Scientist: The target is a YabP/YqfC family sporulation protein from Bacillota: MQNEIRQSILTLENQSRLALTGVERVDSFSDREIRLTVGGKKARIEGSKLKVLSFSEGSGNFTASGNVDSIRFSQTVKGASHLFK

The starting antibody Fv, numbered sequentially along each chain: VH: EVQLQESGPSLVKPSQTLSLTCSVTGDSVDDNNYSWIRKFPGNKLEYMGYIGLFDRARYHPSLKSRISITRDTSKNQHYLQLSSVTTEDTATYYCANNLLAYWGEGTLVTVSA VL: DIVLTQSPATLSVTPGDSVSLSCRASQSIDDDLHWYQQKSHESPRLLIKYADTRESGIPSRFSGSGSGTDFTLSINSVETEDFGMYFCQQSFEVISTFGGGTKLEIK

Computed backbone of the complex, before any changes:
């Protein structure tokens, strides 16, 4: 019922295996870029040979492999209208 | 190198369903998001929607009631269906990959009685 | 929908001129703004991704700037092959939108 801001944990092993918790949605993916919604923010993973290994919408657990060059989070949260009415 | 090619009818009658195929080479259709975009007469572009991870599709709200985007990995293809077309659906239809870096050549579809 | 407003609608120039094309978003979209060129009878071509990052193979005379709501595509010393349509596109939302385009034409 009451939704709290999810905690998210990012684990990057050898810059080649990524795990991220609290992922709400996989917005796009390719071998060079993955975009996610996590904690109401956008995350952008850039690299090469990227592959989504698993994602569970129920748990929010996301894993991917590949050469990770950068991981960026947006400063902008969804607009006020996503706060329910 | 990734290449995309649209195919389907060039003429569709009003009220029918427009069905287009995007054939992909140089990439697997399940390794990327694939999008459909159309360009109206007058150079207006509309992003119609995409199919992504786990065959999840997202659609432009104005099209949601009549659009379907699907994928067949065994043929390395993805598809657009747009039902109940009118002359206002006359456009050049493109498929494209993630970030819209690679586009097909486009196919003109005319909706005419 | 996020509305992208491009200006001017038409820009008439002589080869060698330098120009700037504007794209304004109806809300902040951070750097999730991309620029495309479309010449007659061709598919759109990605020029600039994420406001300021030139796509591989794009000549250095193309550059992008901006963030939030105001974005600019600059072409330094326009060449004859640069004439055509230019579109901006936002990917801030999963369902993208495009601007109305700027036609770059020879004077």
């Amino acid at each position: 019922m009451q939704n709290e801001i999810r905690q998210s944990i990012l684990t990057l092993e050898n810059q080649s295996r990524l795990a991220l918790t609290g992922v709400e949605r996989v917005d796009s993916f390719s071998d060079r870029e993955i975009r996610l919604t996590v904690g109401g923010k956008k995350a952008r993973i850039e690299g090469s040979k990227l592959k989504v290994l698993s994602f569970s919408e129920g748990s929010g657990n996301f894993t991917a492999s590949g050469n990770v060059d950068s991981i960026r989070f947006s400063q902008t949260v969804k607009g006020a209208s996503h706060l329910f009415k | 190198e990734v290449q995309l090619q649209e195919s389907g009818p060039s003429l569709v009658k009003p009220s029918q369903t427009l069905s287009l195929t995007c054939s992909v080479t140089g990439d697997s259709v399940d390794d990327n998001n694939y999008s459909w975009i159309r360009k109206f007469p007058g150079n207006k572009l509309e992003y119609m929607g995409y199919i992504g991870l786990f065959d999840r599709a997202r659609y432009h709200p104005s099209l949601k009631s009549r659009i379907s985007i699907t994928r067949d990995t065994s043929k390395n293809q993805h598809y657009l269906q747009l039902s109940s077309v009118t002359t206002e659906d006359t456009a050049t239809y493109y498929c494209a990959n993630n970030l819209l870096a690679y586009w097909g050549e486009g196919t003109l579809v005319t909706v005419s009685a | 929908d996020i509305v992208l407003t491009q200006s001017p609608a038409t820009l008439s120039v002589t080869p060698g001129d330098s120009v700037s094309l504007s794209c304004r978003a109806s809300q902040s979209i951070d750097d999730d703004l991309h620029w495309y060129q479309q010449k007659s009878h061709e598919s759109p071509r990605l020029l600039i991704k994420y406001a300021d990052t030139r796509e591989s193979g794009i000549p250095s005379r193309f550059s992008g700037s901006g963030s939030g709501t105001d974005f600019t595509l600059s072409i330094n010393s326009v060449e004859t092959e640069d004439f055509g349509m230019y579109f901006c596109q936002q990917s801030f939302e999963v369902i993208s939108t495009f601007g109305g385009g700027t036609k770059l034409e020879i004077k």

Colleague: All structures and binding outcomes here are computed, not measured.

Scientist: What do VH Phe54→Tyr and VL Phe92→Trp do?

Colleague: They outperform the start in silico and carry forward. In CDR-H2, Tyr54 still rests against target Phe55, and its hydroxyl allows a new backbone hydrogen bond. In CDR-L3, Trp92 keeps the old contacts with target Lys42. Either could be responsible.

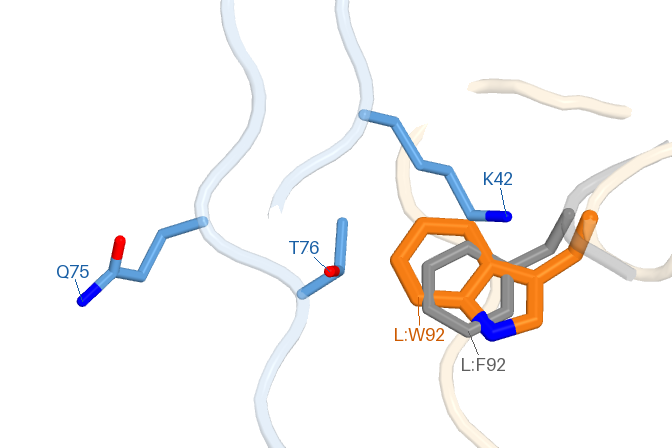
VL Phe92→Trp near target Lys42 and Thr76, with the old side chain gray, the new orange and target residues blue. Dashes in these pictures mark polar contacts in a single prediction; the discussion ignores those that don't recur across predictions.

Scientist: And VH Leu53→Thr with VL Asp31→Phe?

Colleague: That makes a poorer predicted binder, differently posed. VH Leu53 occupies a hydrophobic patch of target Val26, Phe29, Val52 and Phe55, which smaller, polar threonine largely abandons. In CDR-L1, phenylalanine forfeits the salt bridge to target Arg44.

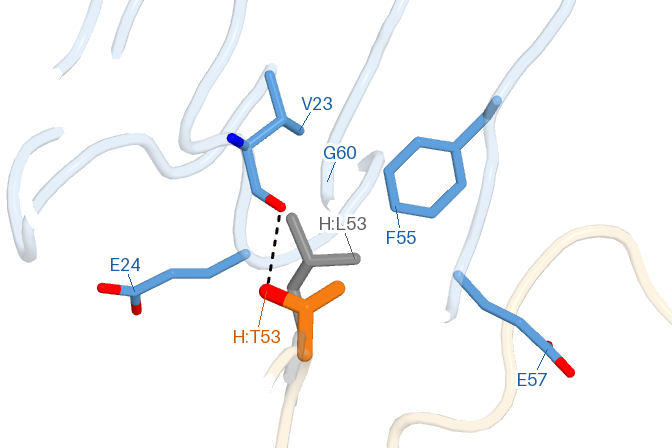
VH Leu53→Thr near target Val23, Glu24 and Phe55, with the old binder overlaid on the new pose.

Scientist: What about VH Tyr54→Ser, Arg56→Trp and Tyr102→Phe, with VL Tyr50→Met?

Colleague: They underperform badly in silico. No reliable pose emerges, so I can only infer that losing VH Tyr54's contact with target Phe55, VH Arg56's salt bridge to Glu57 or VL Tyr50's hydrogen bond to Glu33 matters.

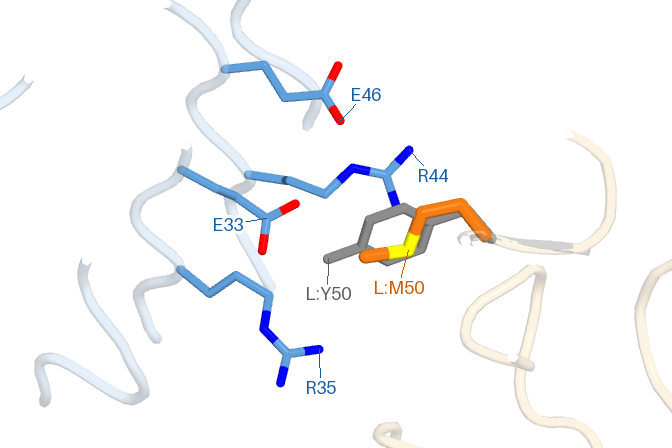
VL Tyr50→Met near target Glu33 and Arg44, with the variant overlaid on the earlier pose.

Scientist: How do VH Asn33→Ser, Arg58→Tyr and Leu99→Phe fare with VL Val94→Leu?

Colleague: They are predicted to boost binding, giving the best design so far. In CDR-H3, Phe99 extends contact from target Glu33 to Ser28, Phe29, Ser30 and Arg35. VH Ser33 hydrogen-bonds to target Ser28 instead of Asp27. VH Tyr58 removes a positive charge beside target Arg25, which VL Leu94 now reaches. No mutation is isolated.

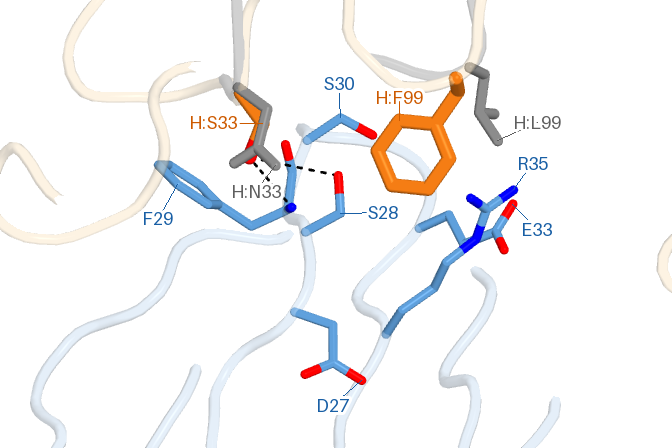
VH Asn33→Ser and Leu99→Phe near target Ser28, Phe29 and Arg35.

Scientist: Next, VH Tyr50→His and VL Asp32→Ile?

Colleague: The pair is inferior by the score. Histidine preserves the hydrogen bond to target Asp27's backbone, but isoleucine cannot replace aspartate's salt bridges to target Lys42 and Arg44, the likelier cost.

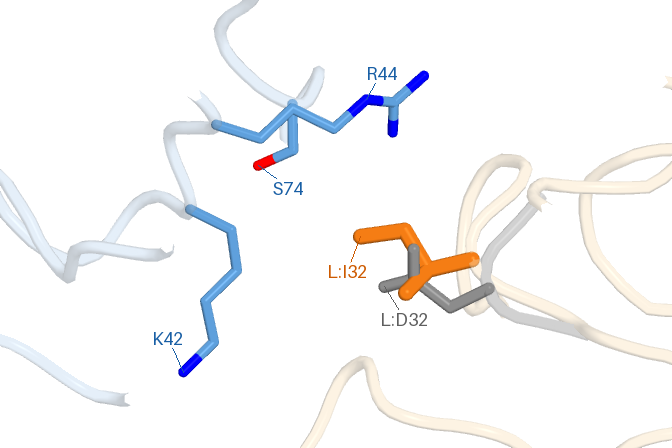
VL Asp32→Ile near target Lys42 and Arg44.

Scientist: And VH Gly52→Asn with VL Asp30→Thr and Asp31→Glu?

Colleague: Predicted binding diminishes sharply. VL Glu31 retains target Arg72, but both it and VL Asp32 lose Arg44. VH Asn52 adds little, and neighbouring Leu53 leaves target Phe55. Side-chain length may matter alongside charge.

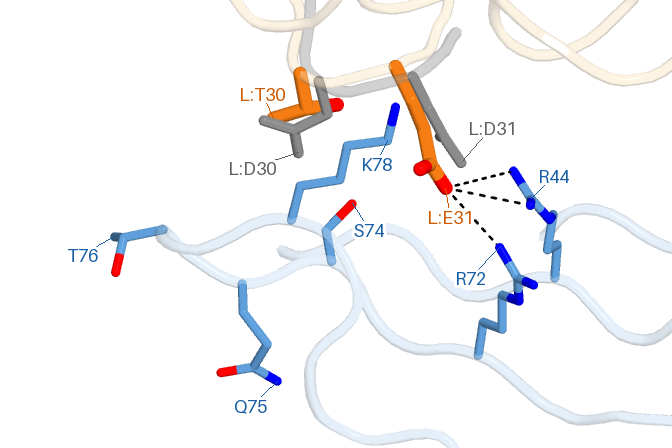
VL Asp31→Glu and Asp30→Thr near target Arg44, Arg72 and Gln75.

Scientist: What follows from VH Leu53→Ile, Arg56→Tyr, Tyr58→Thr and Tyr102→Phe?

Colleague: A poorer predicted binder. Ile53 misses target Val52, Tyr56 meets target Glu57 without a salt bridge, and Thr58 loses a faint contact. Lacking a hydroxyl, Phe102 gives up the hydrogen bond to target Arg32.

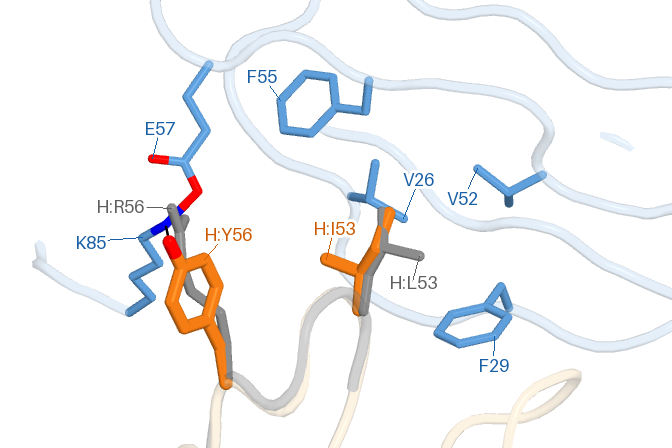
VH Leu53→Ile and Arg56→Tyr near target Val52, Phe55 and Glu57.

Scientist: Suppose the step is VH Tyr54→Phe and Phe99→Gly?

Colleague: It underperforms in silico. Phe54 cannot hydrogen-bond to target Phe55's backbone, and glycine, having no side chain, vacates the surface around target Phe29 and Arg35.

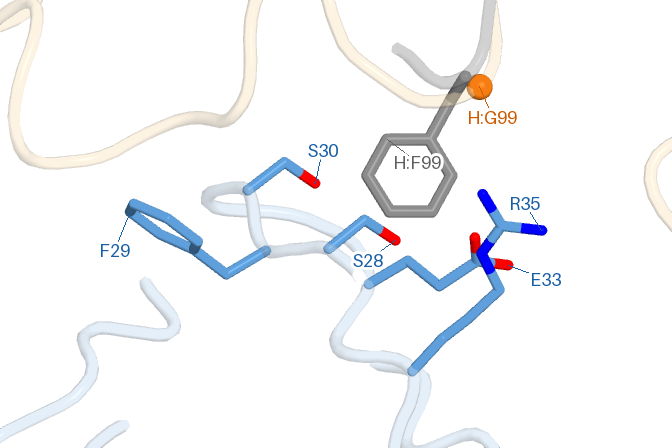
VH Phe99→Gly near target Phe29, Glu33 and Arg35.

Scientist: How about VH Asp30→Trp, Asp31→Leu and Leu53→His, with VL Trp92→Gln?

Colleague: Far inferior by the score, without a dependable pose. Both CDR-H1 aspartates only brush the target beforehand. Polar histidine may suit the hydrophobic patch poorly, but the cause is uncertain.

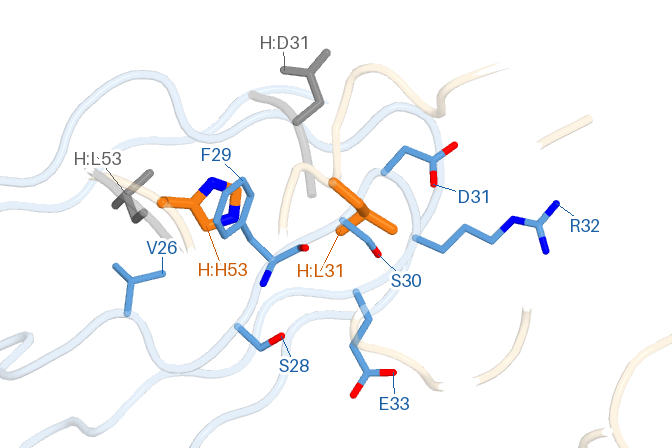
VH Leu53→His and Asp31→Leu near target Val26, Phe29 and Asp31, with the variant overlaid on the earlier pose.

Scientist: And reverting VH Phe99→Leu and VL Trp92→Phe?

Colleague: That gives a much poorer predicted binder. The pose shifts, VH Leu99 keeps only target Glu33, and VL Phe92 trades target Thr76 for Lys78. Shrinking both side chains together may loosen the fit.

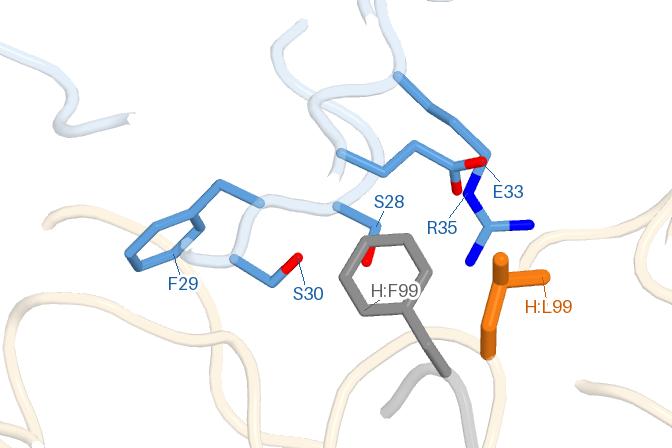
VH Phe99→Leu near target Phe29, Glu33 and Arg35.

Scientist: What of VL Asp30→Arg, Ser91→Ile and Leu94→Phe?

Colleague: They underperform heavily in silico. Arg30 hydrogen-bonds to target Ser74 and Ile91 to Arg35, but Phe94 loses target Asp27, while VH Phe99 leaves Ser28 and Phe29. The new bonds apparently cannot compensate.

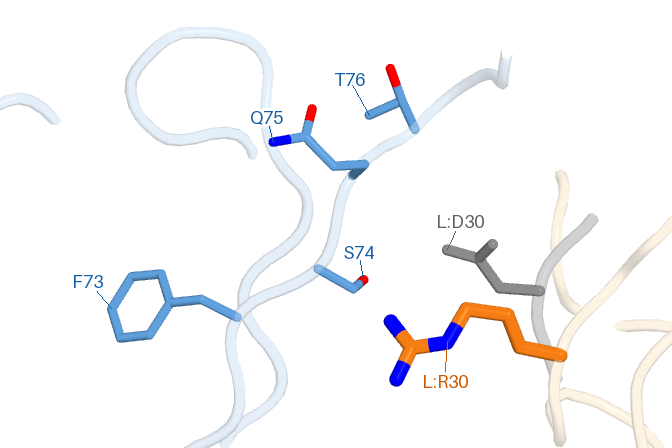
VL Asp30→Arg near target Ser74 and Thr76.

Scientist: Then VH Gly52→Arg, Arg56→His and Asn98→His, with VL Leu94→Glu?

Colleague: They are predicted to diminish binding greatly. Target Arg25 and Asp27 lie together, so VH Arg52 and VL Glu94 each bridge to one while facing the other's like charge. The salt bridge to target Glu57 and VH Asn98's hydrogen bond to Ser28 also disappear.

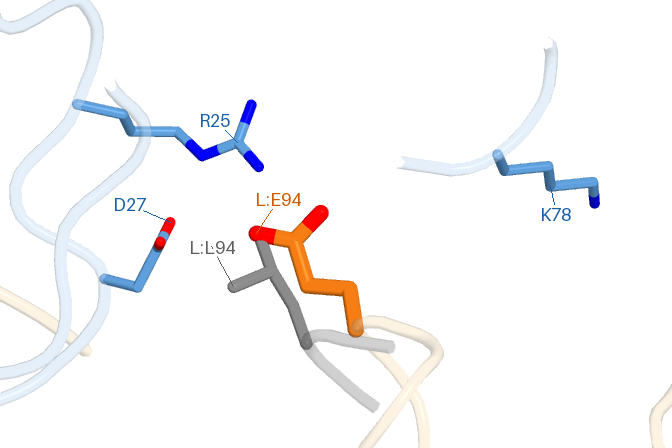
VL Leu94→Glu near target Arg25 and Asp27.

Scientist: What happens with VH Asn98→Ser, Phe99→Leu and Ala101→Glu?

Colleague: This step is superior by the score and becomes the best design so far. Unlike alanine, Glu101 reaches the target, hydrogen-bonding to Ser30 and touching Arg32, despite acidic Asp31 and Glu33 nearby. Ser98 drops the bond to target Ser28, but Leu99 now keeps most of phenylalanine's contacts, so its fit seems to depend on context. CDR-H1 also gains contacts with target Asp31 and Lys51.

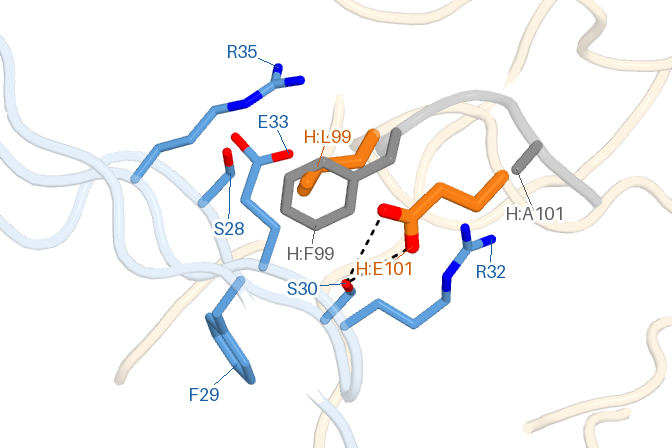
VH Phe99→Leu and Ala101→Glu near target Ser30, Arg32 and Glu33.

Scientist: And VH Ser28→Gln, Asp55→Tyr and Leu99→Met, with VL His34→Phe?

Colleague: Predicted binding diminishes. Met99 matches leucine's contacts, while VH Tyr55 and VL Phe34 add none. VH Gln28 leaves target Asp31, and neighbouring CDR-H1 hydrogen bonds to that residue vanish, possibly explaining the drop.

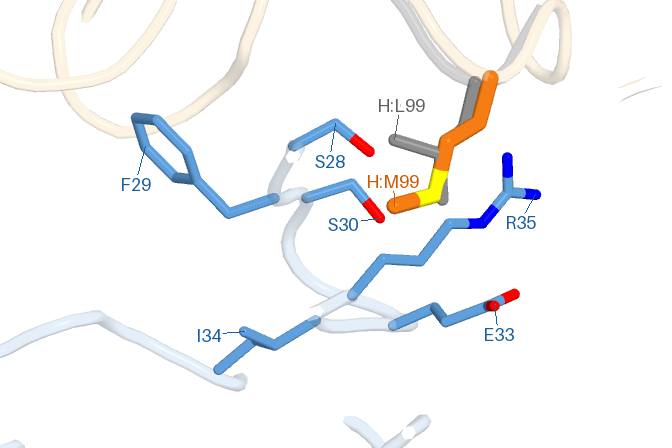
VH Leu99→Met near target Phe29, Glu33 and Arg35.

Scientist: How do VH Ser28→Val, Asp31→Asn and Tyr50→Trp do with VL Asp30→Ile?

Colleague: They are about level in silico and are not kept. VH Asn31 exchanges the salt bridge to target Lys51 for a hydrogen bond to Leu50's backbone, and Val28 retains target Asp31. VH Trp50 and VL Ile30 lose hydrogen bonds to target Asp27 and Thr76 respectively, though Trp50 lies against Asp27 and Ser28. The trades may cancel.

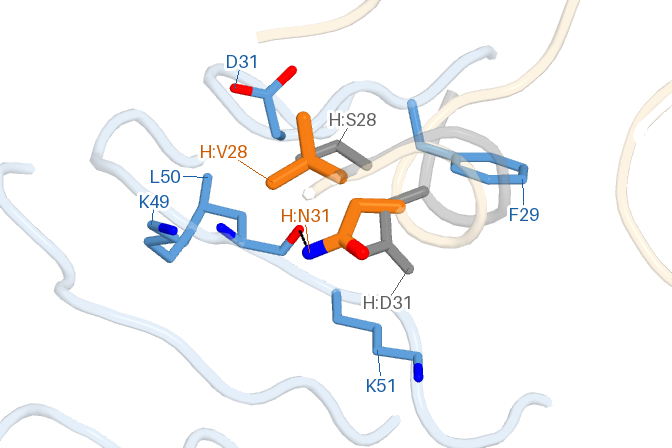
VH Asp31→Asn and Ser28→Val near target Asp31, Leu50 and Lys51.

Scientist: What about VH Leu53→Tyr, Arg56→Asp and Leu99→Tyr?

Colleague: The variant is far inferior by the score and docks differently. Both tyrosines leave the leucines' sites, perhaps being too bulky or polar. Asp56 reverses the charge that paired with target Glu57 and finds no partner.

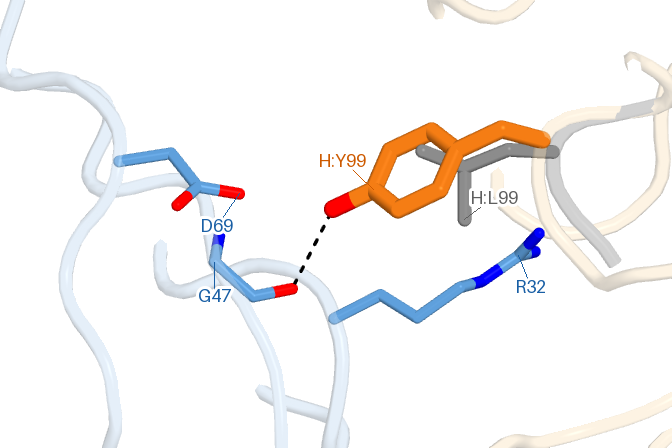
VH Leu99→Tyr near target Arg32 and Gly47, with the old binder overlaid on the new pose.

Scientist: And VH Asp55→Asn with VL Trp92→Ala and Leu94→Phe?

Colleague: Predicted binding is essentially unchanged, so the best design so far stands. VH position 55 stays clear of the target. VL Ala92 loses target Thr76 and only grazes Lys42, while Phe94 adds Arg25 to Asp27, perhaps compensating.

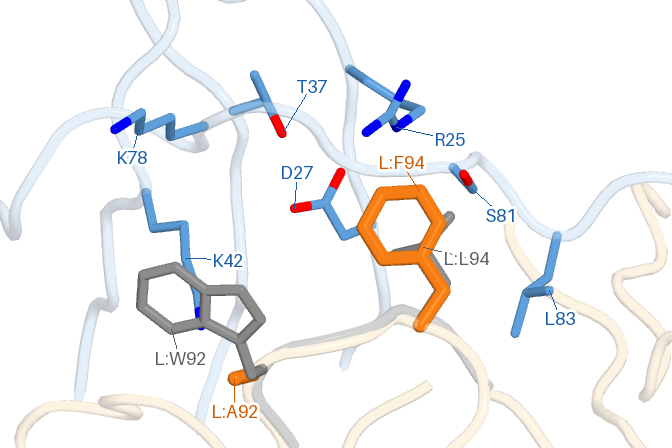
VL Leu94→Phe and Trp92→Ala near target Arg25, Asp27 and Lys42.

Scientist: What do VH Asp30→Glu, Ser33→Val, Gly52→Val and Tyr59→Val give?

Colleague: A poorer predicted binder. Val33 and Val52 both touch target Phe29, but Val33 lacks serine's hydroxyl for bonding to its backbone. CDR-H1 also loses contacts with target Asp31. Positions 30 and 59 contribute little before or after.

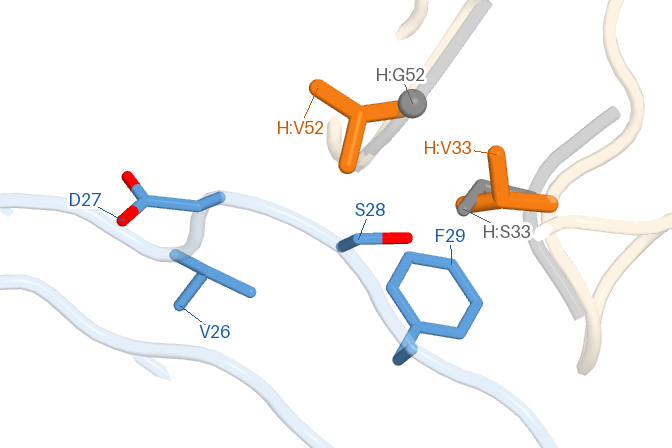
VH Ser33→Val and Gly52→Val near target Ser28 and Phe29.

Scientist: Which design comes out on top?

Colleague: The one from the VH Asn98→Ser, Phe99→Leu and Ala101→Glu step, a far better predicted binder than the start, with a confidently modelled interface. It also carries VH Ser33, Tyr54 and Tyr58, and VL Trp92 and Leu94.

Its sequence: VH: EVQLQESGPSLVKPSQTLSLTCSVTGDSVDDNSYSWIRKFPGNKLEYMGYIGLYDRAYYHPSLKSRISITRDTSKNQHYLQLSSVTTEDTATYYCANSLLEYWGEGTLVTVSA VL: DIVLTQSPATLSVTPGDSVSLSCRASQSIDDDLHWYQQKSHESPRLLIKYADTRESGIPSRFSGSGSGTDFTLSINSVETEDFGMYFCQQSWELISTFGGGTKLEIK

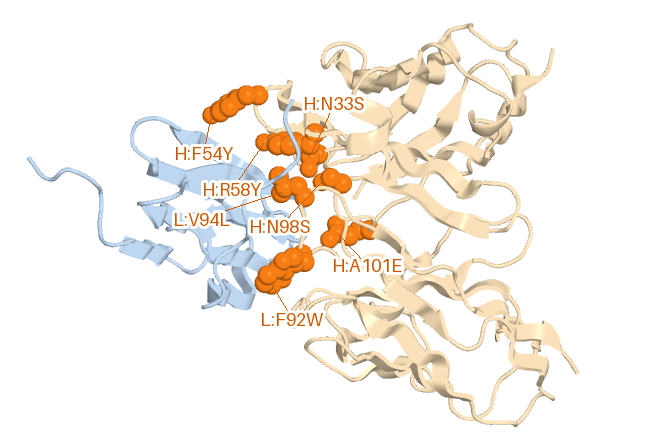
The whole final complex, target pale blue and binder pale orange, with side chains differing from the start as orange spheres.

Scientist: So what does this target want?

Colleague: The predictions favor leucine at VH 53 for the patch around target Val26, Phe29 and Phe55, and leucine or phenylalanine, depending on context, at VH 99. They favor hydrogen bonds from VH Ser33 and Tyr54 to the backbone of target Phe29 and Phe55, and from VL Tyr50 to Glu33 and Arg35, with CDR-H1 held against target Asp31.

Favored charges include VH Arg56 opposite target Glu57, VH Glu101 near Ser30 and Arg32, and VL Asp31 and Asp32 facing Lys42, Arg44 and Arg72. VL 92 and 94 seem to tolerate various hydrophobic residues.

They argue against polar residues at VH 53, replacing VH Gly52, breaking the Glu57 or Arg44 salt bridges, and placing charges beside the target's Arg25 and Asp27 pair. Since every step combines mutations, these preferences remain inferences.